User: What is the target?

Reply: It is a bacterial DUF2132 domain-containing protein.

User: The target's sequence is: MSSNDPLHGVTLKMMLEELHQSLGWDGLSARININCFKSNPSIKSSLTFLRRTPWAREKVEYLYLKSKGVKTKQSKSTSHSTKVDPWAKAKQAITK

The starting binder, an antibody Fv, is: VH: QVQLQQWGAGLLKPSETLSLTCAVYGGSFSGNFWSWIRQPPGKGLEWIGEIYHDGTTNYNPSLKSRVTMSVDTSKNQFSLKVSSVTAADTAVYFCARSKENKAELDVWGKGTTVTVSS VL: QSVLTQPPSASGTPGQRVSISCSGSSSNIGEHDVWWYQQLPGTAPKLLIFDNNKRPSGVPDRFSGSKSGTSASLAISGLRSEDEADYYCAAWDDSLTATVFGTGTKVTVL

This is the structural model for those sequences.
Amino acid sequence: MSSNDPLHGVTLKMMLEELHQSLGWDGLSARININCFKSNPSIKSSLTFLRRTPWAREKVEYLYLKSKGVKTKQSKSTSHSTKVDPWAKAKQAITK
Amino acid sequence: QVQLQQWGAGLLKPSETLSLTCAVYGGSFSGNFWSWIRQPPGKGLEWIGEIYHDGTTNYNPSLKSRVTMSVDTSKNQFSLKVSSVTAADTAVYFCARSKENKAELDVWGKGTTVTVSS
Amino acid sequence: QSVLTQPPSASGTPGQRVSISCSGSSSNIGEHDVWWYQQLPGTAPKLLIFDNNKRPSGVPDRFSGSKSGTSASLAISGLRSEDEADYYCAAWDDSLTATVFGTGTKVTVL
Repeated sequence: MSSNDPLHGVTLKMMLEELHQSLGWDGLSARININCFKSNPSIKSSLTFLRRTPWAREKVEYLYLKSKGVKTKQSKSTSHSTKVDPWAKAKQAITK
Repeated sequence: QVQLQQWGAGLLKPSETLSLTCAVYGGSFSGNFWSWIRQPPGKGLEWIGEIYHDGTTNYNPSLKSRVTMSVDTSKNQFSLKVSSVTAADTAVYFCARSKENKAELDVWGKGTTVTVSS
Repeated sequence: QSVLTQPPSASGTPGQRVSISCSGSSSNIGEHDVWWYQQLPGTAPKLLIFDNNKRPSGVPDRFSGSKSGTSASLAISGLRSEDEADYYCAAWDDSLTATVFGTGTKVTVL
């Protein structure tokens, strides 16, 4: 039986291309505040950053699912937000 | 012209923790990923991992359980720790830079030789 | 363990052309650009080729790169004694979420 994963068979590149076509770089940067959508943006440079940066990738995945009308019923966006913000801040504080 | 200077203890006993530091001169610390690479004697290059200024890390899956990286943005430094070392961790360790939107390693440190005694 | 495979050695006489292959998969070279590094004896690696076929400033044009499918190649034309070094390909691998290096090729100038 096939998976119920709404991202099954959807690559990060496909998500980004579709979002860029519908929103443009301005629309993307207004919704997701990361430098690769603002400074000399391109599909290639944005993919390079997103592949290395899980918290940013999760924001793109969320925005993509929202654009397709898929509701995040299992609090994936809440888990994503909680997981990234507190842990990233604590990690930076430890290095200090 | 970015330069990387690295240091740390070069001789360890088995089970100790390897600890290396790399300082960044002549360029911005933010907007880059900072990497560690090692090379055992007579062998090839092995990517250990990378860290972003916000503390985001990607580690080589084969080493992930023993590796910790950190940043000190106030000093423009990043560090590597490898726990529970064995003779297999004997290598030259390099720090390196890649820009956040490029994956290639365009600036390298000179390397630090680490020997784990038997 | 090694994801990118290179021949262990290659050799030529001065003036000859030497080619080094790098064999990968769809999770790395098939979807990502290839980099090449030169490591002269006793030194740190240096970026030689990026984005499959582009040279950083200061790298002579006798070094060239190419990519086809899941494989890449580095060519050294007009081989010189100072080209005697180890050469590594590299790429990002999606399945590992990591940079992977090739096995390395020692070039000997006869």

Where do they meet?

Reply: At a mostly helical patch that includes target Lys44, Arg51 and Arg52, the aromatics Phe49 and Trp55, and Asn35. Numbering runs sequentially along each chain, without an antibody scheme. Every structure and binding outcome here is computed, and none is measured.

User: The first trial is heavy-chain Glu50Phe, replacing a CDR-H2 glutamate that forms a salt bridge with target Arg52. What happens?

Reply: Predicted affinity falls sharply, so the starting design remains the template, the best design so far. The variant cannot be placed reliably on the target. Phenylalanine has no charge to pair with the arginine, which probably contributes.

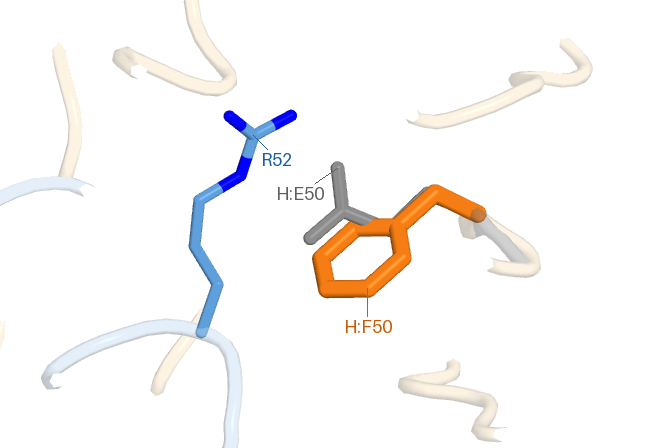
Heavy-chain Glu50Phe is overlaid on the earlier pose near target Arg52, with the old side chain gray, the new one orange and target residues blue. Only one of the repeated predictions is pictured each time, with dashes for its possible hydrogen bonds; the text goes by what most predictions agree on, which may be fewer bonds.

User: What about heavy-chain Ala103Thr? This CDR-H3 alanine grazes target Thr48 and Arg52.

Reply: It comes out ahead in the prediction and joins the template. Threonine makes the same marginal contacts, and the backbone of heavy-chain Lys99 loses its hydrogen bond to target Arg52. The contacts do not explain the gain.

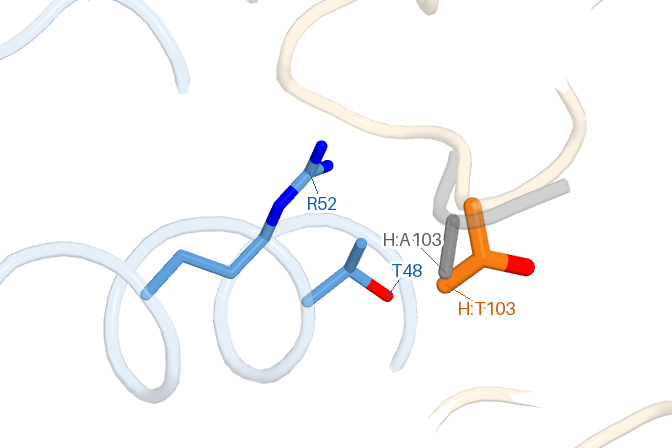
Heavy-chain Ala103Thr is shown with target Thr48 and Arg52.

User: Heavy-chain Phe33Trp and Asp54Met come together. The CDR-H1 phenylalanine rests against target Phe49 and Arg52, and the CDR-H2 aspartate hydrogen-bonds to target Trp55. How do they fare?

Reply: The pair is strongly disfavored by the calculation and is dropped. Tryptophan keeps contact with target Arg52 but loses Phe49, while methionine finds no stable partner. A poorly fitting ring, the missing hydrogen bond or both could be responsible.

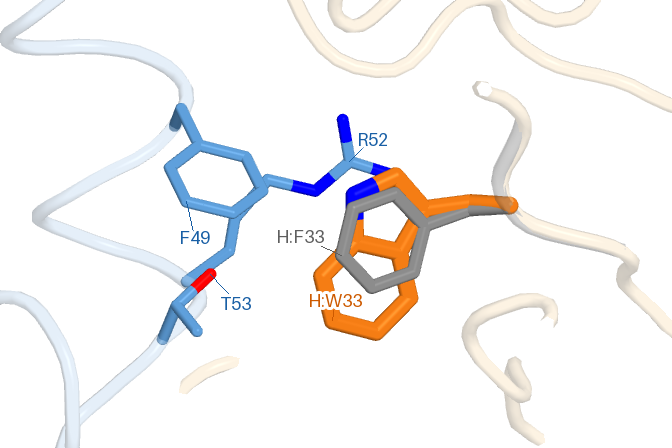
Heavy-chain Phe33Trp is shown with target Phe49, Arg52 and Thr53, with the old binder overlaid on the new pose.

User: And heavy-chain Thr56Arg with light-chain Thr97Ser? The first threonine hydrogen-bonds to target Trp55, and the second brushes target Arg51.

Reply: This ranks far worse, and the template stands. The new arginine and heavy-chain Tyr52 both lie against target Trp55, while the serine has no lasting contact. Packing may be a poor substitute for the hydrogen bond, but the trial does not separate the changes.

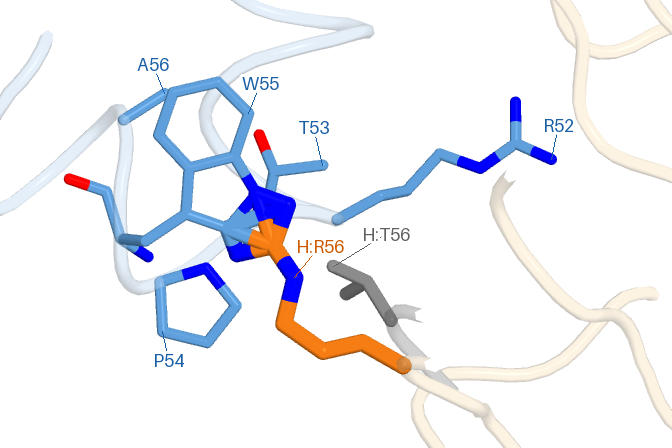
Heavy-chain Thr56Arg is shown with the target stretch from Arg52 to Ala56, including Trp55.

User: Heavy-chain Tyr52Val replaces a CDR-H2 ring that leans on target Phe49. What is predicted?

Reply: Predicted binding is greatly reduced, so tyrosine stays. No dependable pose emerges. A short, branched valine plausibly cannot supply the broad surface that tyrosine offers the target's ring.

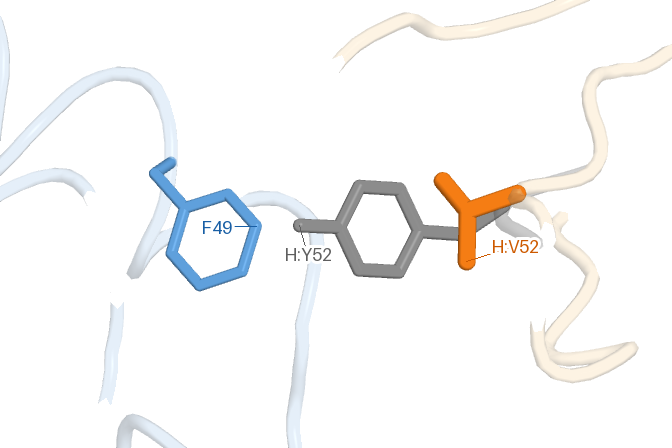
Heavy-chain Tyr52Val is overlaid on the earlier pose beside target Phe49.

User: What of heavy-chain Asn101Gly plus light-chain His32Asp? The CDR-H3 asparagine contacts target Ser45, and the CDR-L1 histidine sits against target Arg51.

Reply: Predicted affinity rises, and both enter the template. The aspartate forms a salt bridge with target Arg51, while glycine only skims target Ser45 and Thr48. Heavy-chain Glu100 gains packing against target Asn35 and a hydrogen bond to the backbone of target Cys36, and light-chain Asp51 gains a salt bridge to target Lys44. Better charge pairing is a plausible cause, and glycine may let its loop settle, but neither change can be credited alone.

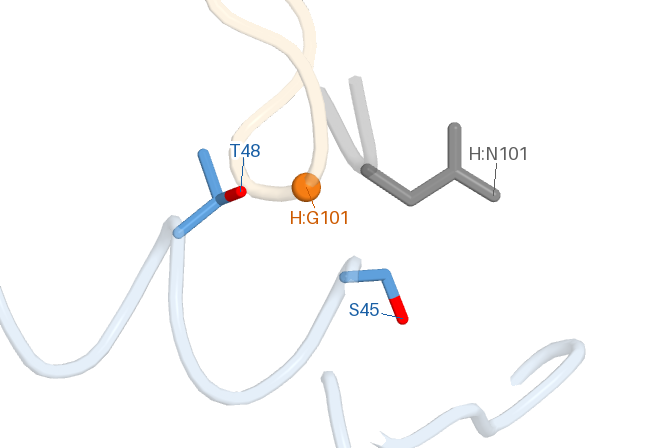
Heavy-chain Asn101Gly is shown with target Ser45 and Thr48.

User: Heavy-chain Lys102Glu reverses a charge in CDR-H3, where the lysine's backbone hydrogen-bonds to target Arg52. What follows?

Reply: Predicted binding is essentially unchanged, and the template keeps lysine. Glutamate makes the same backbone bond, which probably explains why the side chain's charge matters little.

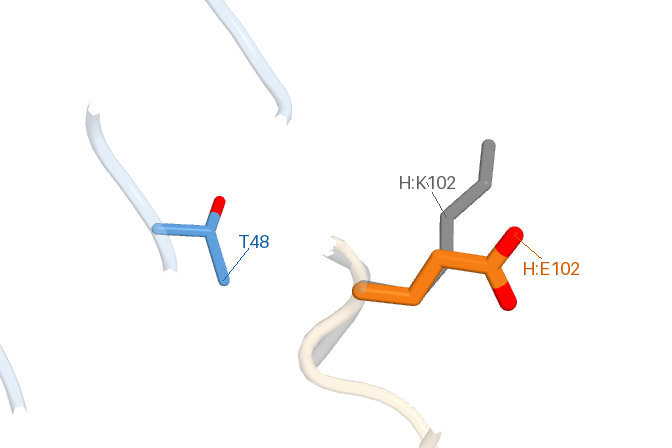
Heavy-chain Lys102Glu is shown beside target Thr48.

User: How about light-chain Asp33Gln and Asp94His? In CDR-L1, Asp33 forms a salt bridge with target Lys44, and in CDR-L3, Asp94 lightly touches target Arg51.

Reply: They come out far behind in the prediction, and neither is kept. The pose is too uncertain to assign contacts. Removing two acids near a basic patch may be the problem, though their separate costs are unknown.

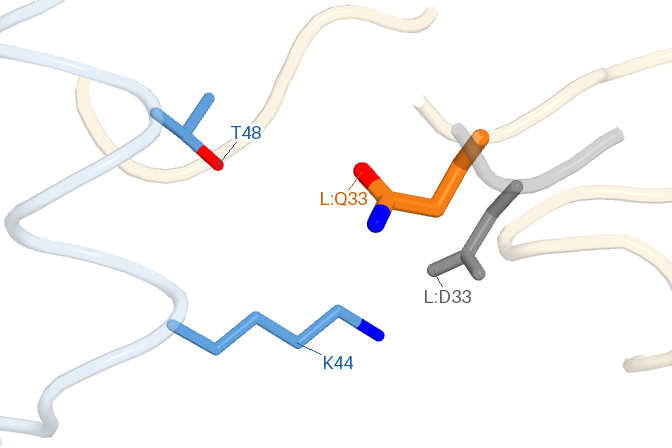
Light-chain Asp33Gln is shown with target Lys44 and Thr48.

User: Heavy-chain Tyr52Asn returns to the tyrosine against target Phe49. How does it rank?

Reply: It ranks worse and is discarded. Asparagine holds no consistent target contact, and heavy-chain Glu100 loses its hydrogen bond and packing with target Asn35. Together with the valine result, this suggests that a smaller side chain, polar or not, cannot stand in for the ring.

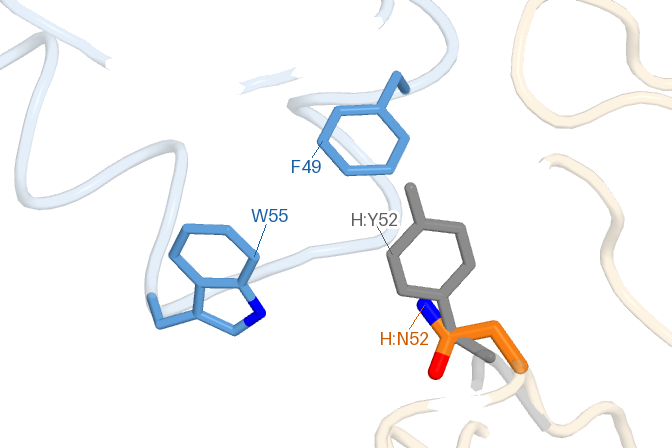
Heavy-chain Tyr52Asn is shown with target Phe49 and Trp55.

User: And heavy-chain Gly101Thr, at the glycine that skims target Ser45 and Thr48?

Reply: The prediction is about level, so glycine stays. Threonine settles against target Ser45, while heavy-chain Glu100 loses its contacts with target Asn35 and Cys36. These effects may offset each other, and glycine does not appear essential.

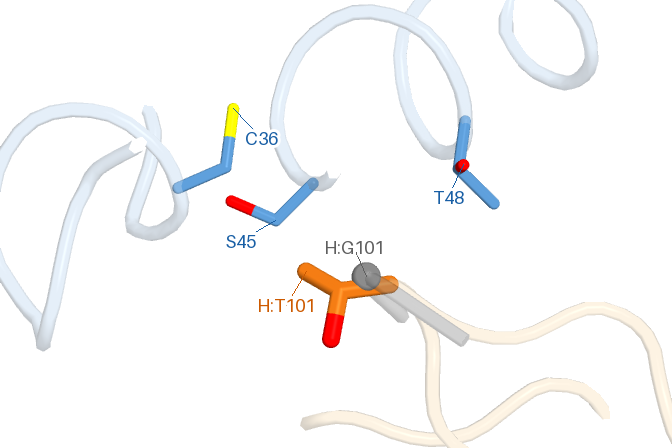
Heavy-chain Gly101Thr is shown with target Cys36, Ser45 and Thr48.

User: Heavy-chain Gly31Asn alters a CDR-H1 glycine that scarcely reaches target Asn35. What happens?

Reply: The change is favored by the calculation and is carried forward. The new asparagine nestles against target Asn35, and heavy-chain Phe33 adds contact with target Thr53. A side chain here probably fills space that glycine leaves open.

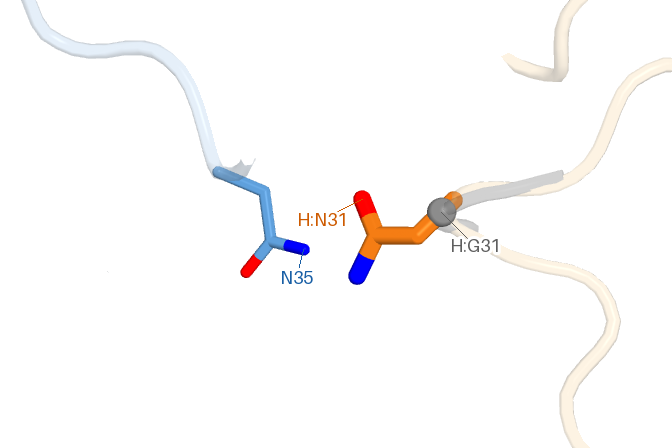
Heavy-chain Gly31Asn is shown beside target Asn35.

User: What about heavy-chain Glu100Gln? This CDR-H3 glutamate hydrogen-bonds to target Asn35 and lies against both it and target Phe49.

Reply: Predicted affinity falls, and glutamate is retained. Glutamine contacts target Cys36 and Phe49 but loses Asn35, and heavy-chain Phe33 loses target Thr53. The two side chains are similar in size, so the carboxylate's charge or hydrogen-bonding pattern likely matters.

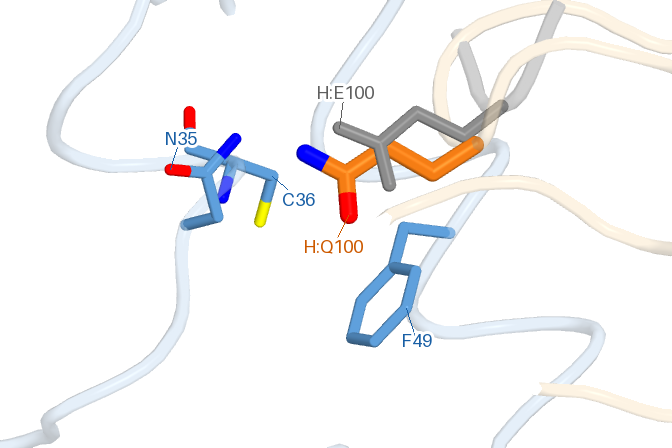
Heavy-chain Glu100Gln is shown with target Asn35, Cys36 and Phe49.

User: Light-chain Asp51Thr replaces the CDR-L2 aspartate that forms a salt bridge with target Lys44. What is the result?

Reply: It ranks about the same, leaving the template as it is. Threonine makes only faint contact with target Lys44. The lost bridge seems dispensable, perhaps because light-chain Asp33 already pairs with that lysine.

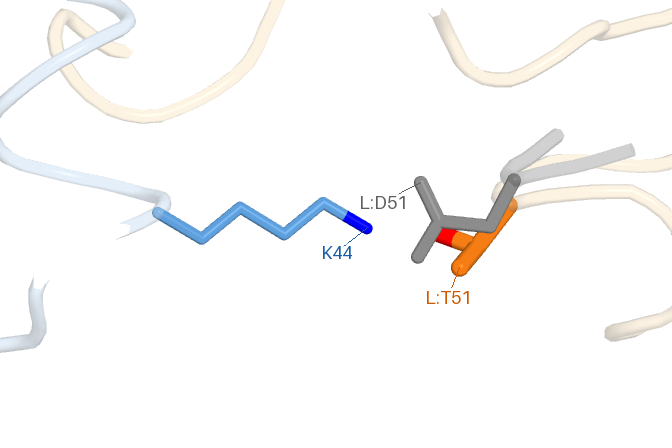
Light-chain Asp51Thr is shown beside target Lys44.

User: And heavy-chain Ser98Val, where a CDR-H3 serine hydrogen-bonds to target Arg52?

Reply: Predicted binding is reduced, so serine stays. Valine just brushes target Arg52. Heavy-chain Lys102 and Asp54 lose their hydrogen bonds to target Arg52 and Trp55 respectively, and heavy-chain Phe33 loses target Thr53. The small hydroxyl may help position the arginine and, through it, the surrounding interface.

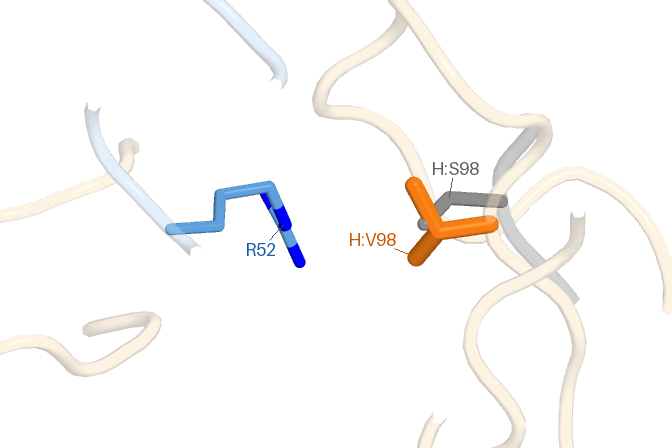
Heavy-chain Ser98Val is shown beside target Arg52.

User: Heavy-chain Glu50Trp revisits the salt bridge to target Arg52. How does it fare?

Reply: It comes out far behind in the prediction and is dropped. Tryptophan lies against the arginine but cannot balance its charge, a likely reason for the decline. Heavy-chain Asn58 also loses its hydrogen bond to that arginine's backbone, and heavy-chain Glu100 loses its hold on target Asn35.

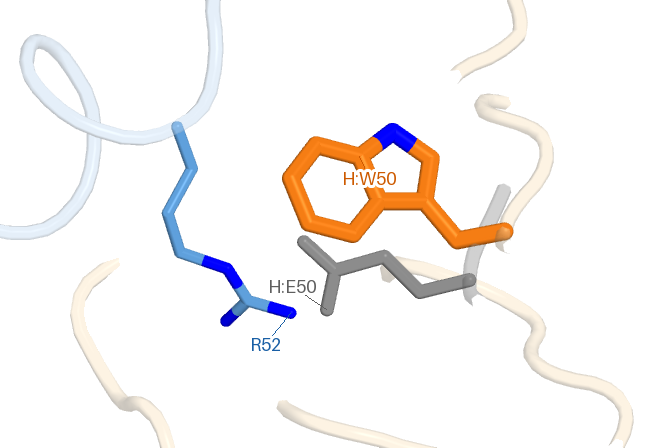
Heavy-chain Glu50Trp is shown beside target Arg52.

User: What does heavy-chain Glu50Asp do to that same pairing with target Arg52?

Reply: The variant ranks worse, so the template keeps glutamate. The salt bridge survives and heavy-chain Thr56 gains packing against target Trp55, but heavy-chain Asp54 loses its bond to that tryptophan and heavy-chain Phe33 loses target Thr53. The shorter acid may reach the arginine only by shifting its surroundings, suggesting that length matters as well as charge.

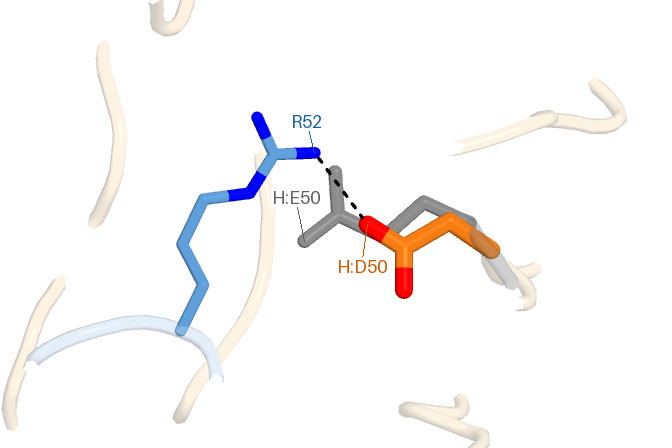
Heavy-chain Glu50Asp is shown beside target Arg52.

User: How about heavy-chain Thr56Gln with light-chain Asp33Trp? The threonine hydrogen-bonds to target Trp55, and the aspartate forms a salt bridge with target Lys44.

Reply: Predicted affinity falls steeply, and neither is adopted. Each new side chain rests against the old partner without the polar bond. Heavy-chain Lys102 and light-chain Lys54 now sit close to target Lys44, where they may repel it, and heavy-chain Phe33 loses target Thr53. Either change could be responsible, since neither position is ever varied alone.

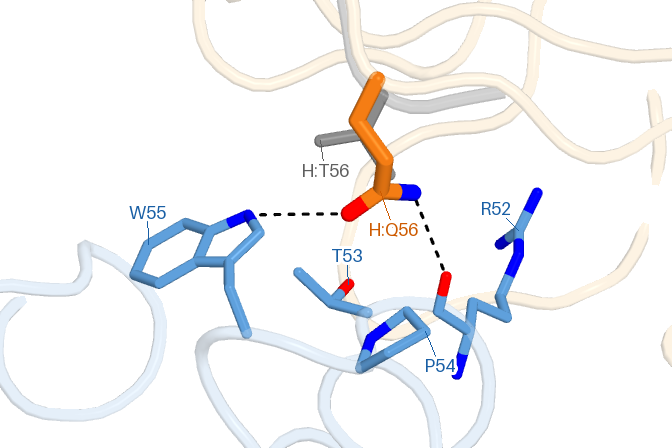
Heavy-chain Thr56Gln is shown with target Arg52, Thr53, Pro54 and Trp55.

User: Which design is best overall?

Reply: The template carrying heavy-chain Gly31Asn, Asn101Gly and Ala103Thr with light-chain His32Asp. It ranks far better than the start, and its interface is predicted with confidence.

Its sequence is: VH: QVQLQQWGAGLLKPSETLSLTCAVYGGSFSNNFWSWIRQPPGKGLEWIGEIYHDGTTNYNPSLKSRVTMSVDTSKNQFSLKVSSVTAADTAVYFCARSKEGKTELDVWGKGTTVTVSS VL: QSVLTQPPSASGTPGQRVSISCSGSSSNIGEDDVWWYQQLPGTAPKLLIFDNNKRPSGVPDRFSGSKSGTSASLAISGLRSEDEADYYCAAWDDSLTATVFGTGTKVTVL

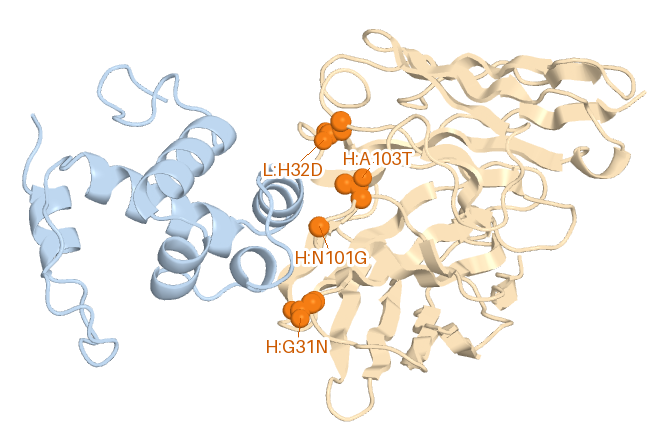
The whole final complex is shown with the target pale blue, the binder pale orange and the side chains that differ from the start as orange spheres.

User: What does this target want from a binder?

Reply: The predictions favor a close polar fit around target Arg52, with glutamate at heavy-chain 50 and a small hydroxyl side chain at heavy-chain 98. Heavy-chain Phe33, Asn58 and the Lys102 backbone, along with light-chain Trp92, complete that setting. Near target Phe49 and Asn35, they favor an aromatic ring at heavy-chain 52, glutamate at heavy-chain 100 and asparagine over glycine at heavy-chain 31.

With less certainty, because the evidence comes from paired changes, they favor acids at light-chain 32 and 33 facing target Arg51 and Lys44, phenylalanine at heavy-chain 33, and short hydrogen-bonding side chains at heavy-chain 54 and 56 facing target Trp55. Heavy-chain 101 and 102 and light-chain 51 tolerate the single changes tried.

The predictions argue against shortening or removing the acid at heavy-chain 50, neutralizing heavy-chain 100, shrinking heavy-chain 52, or trading the central polar bonds for hydrophobic bulk.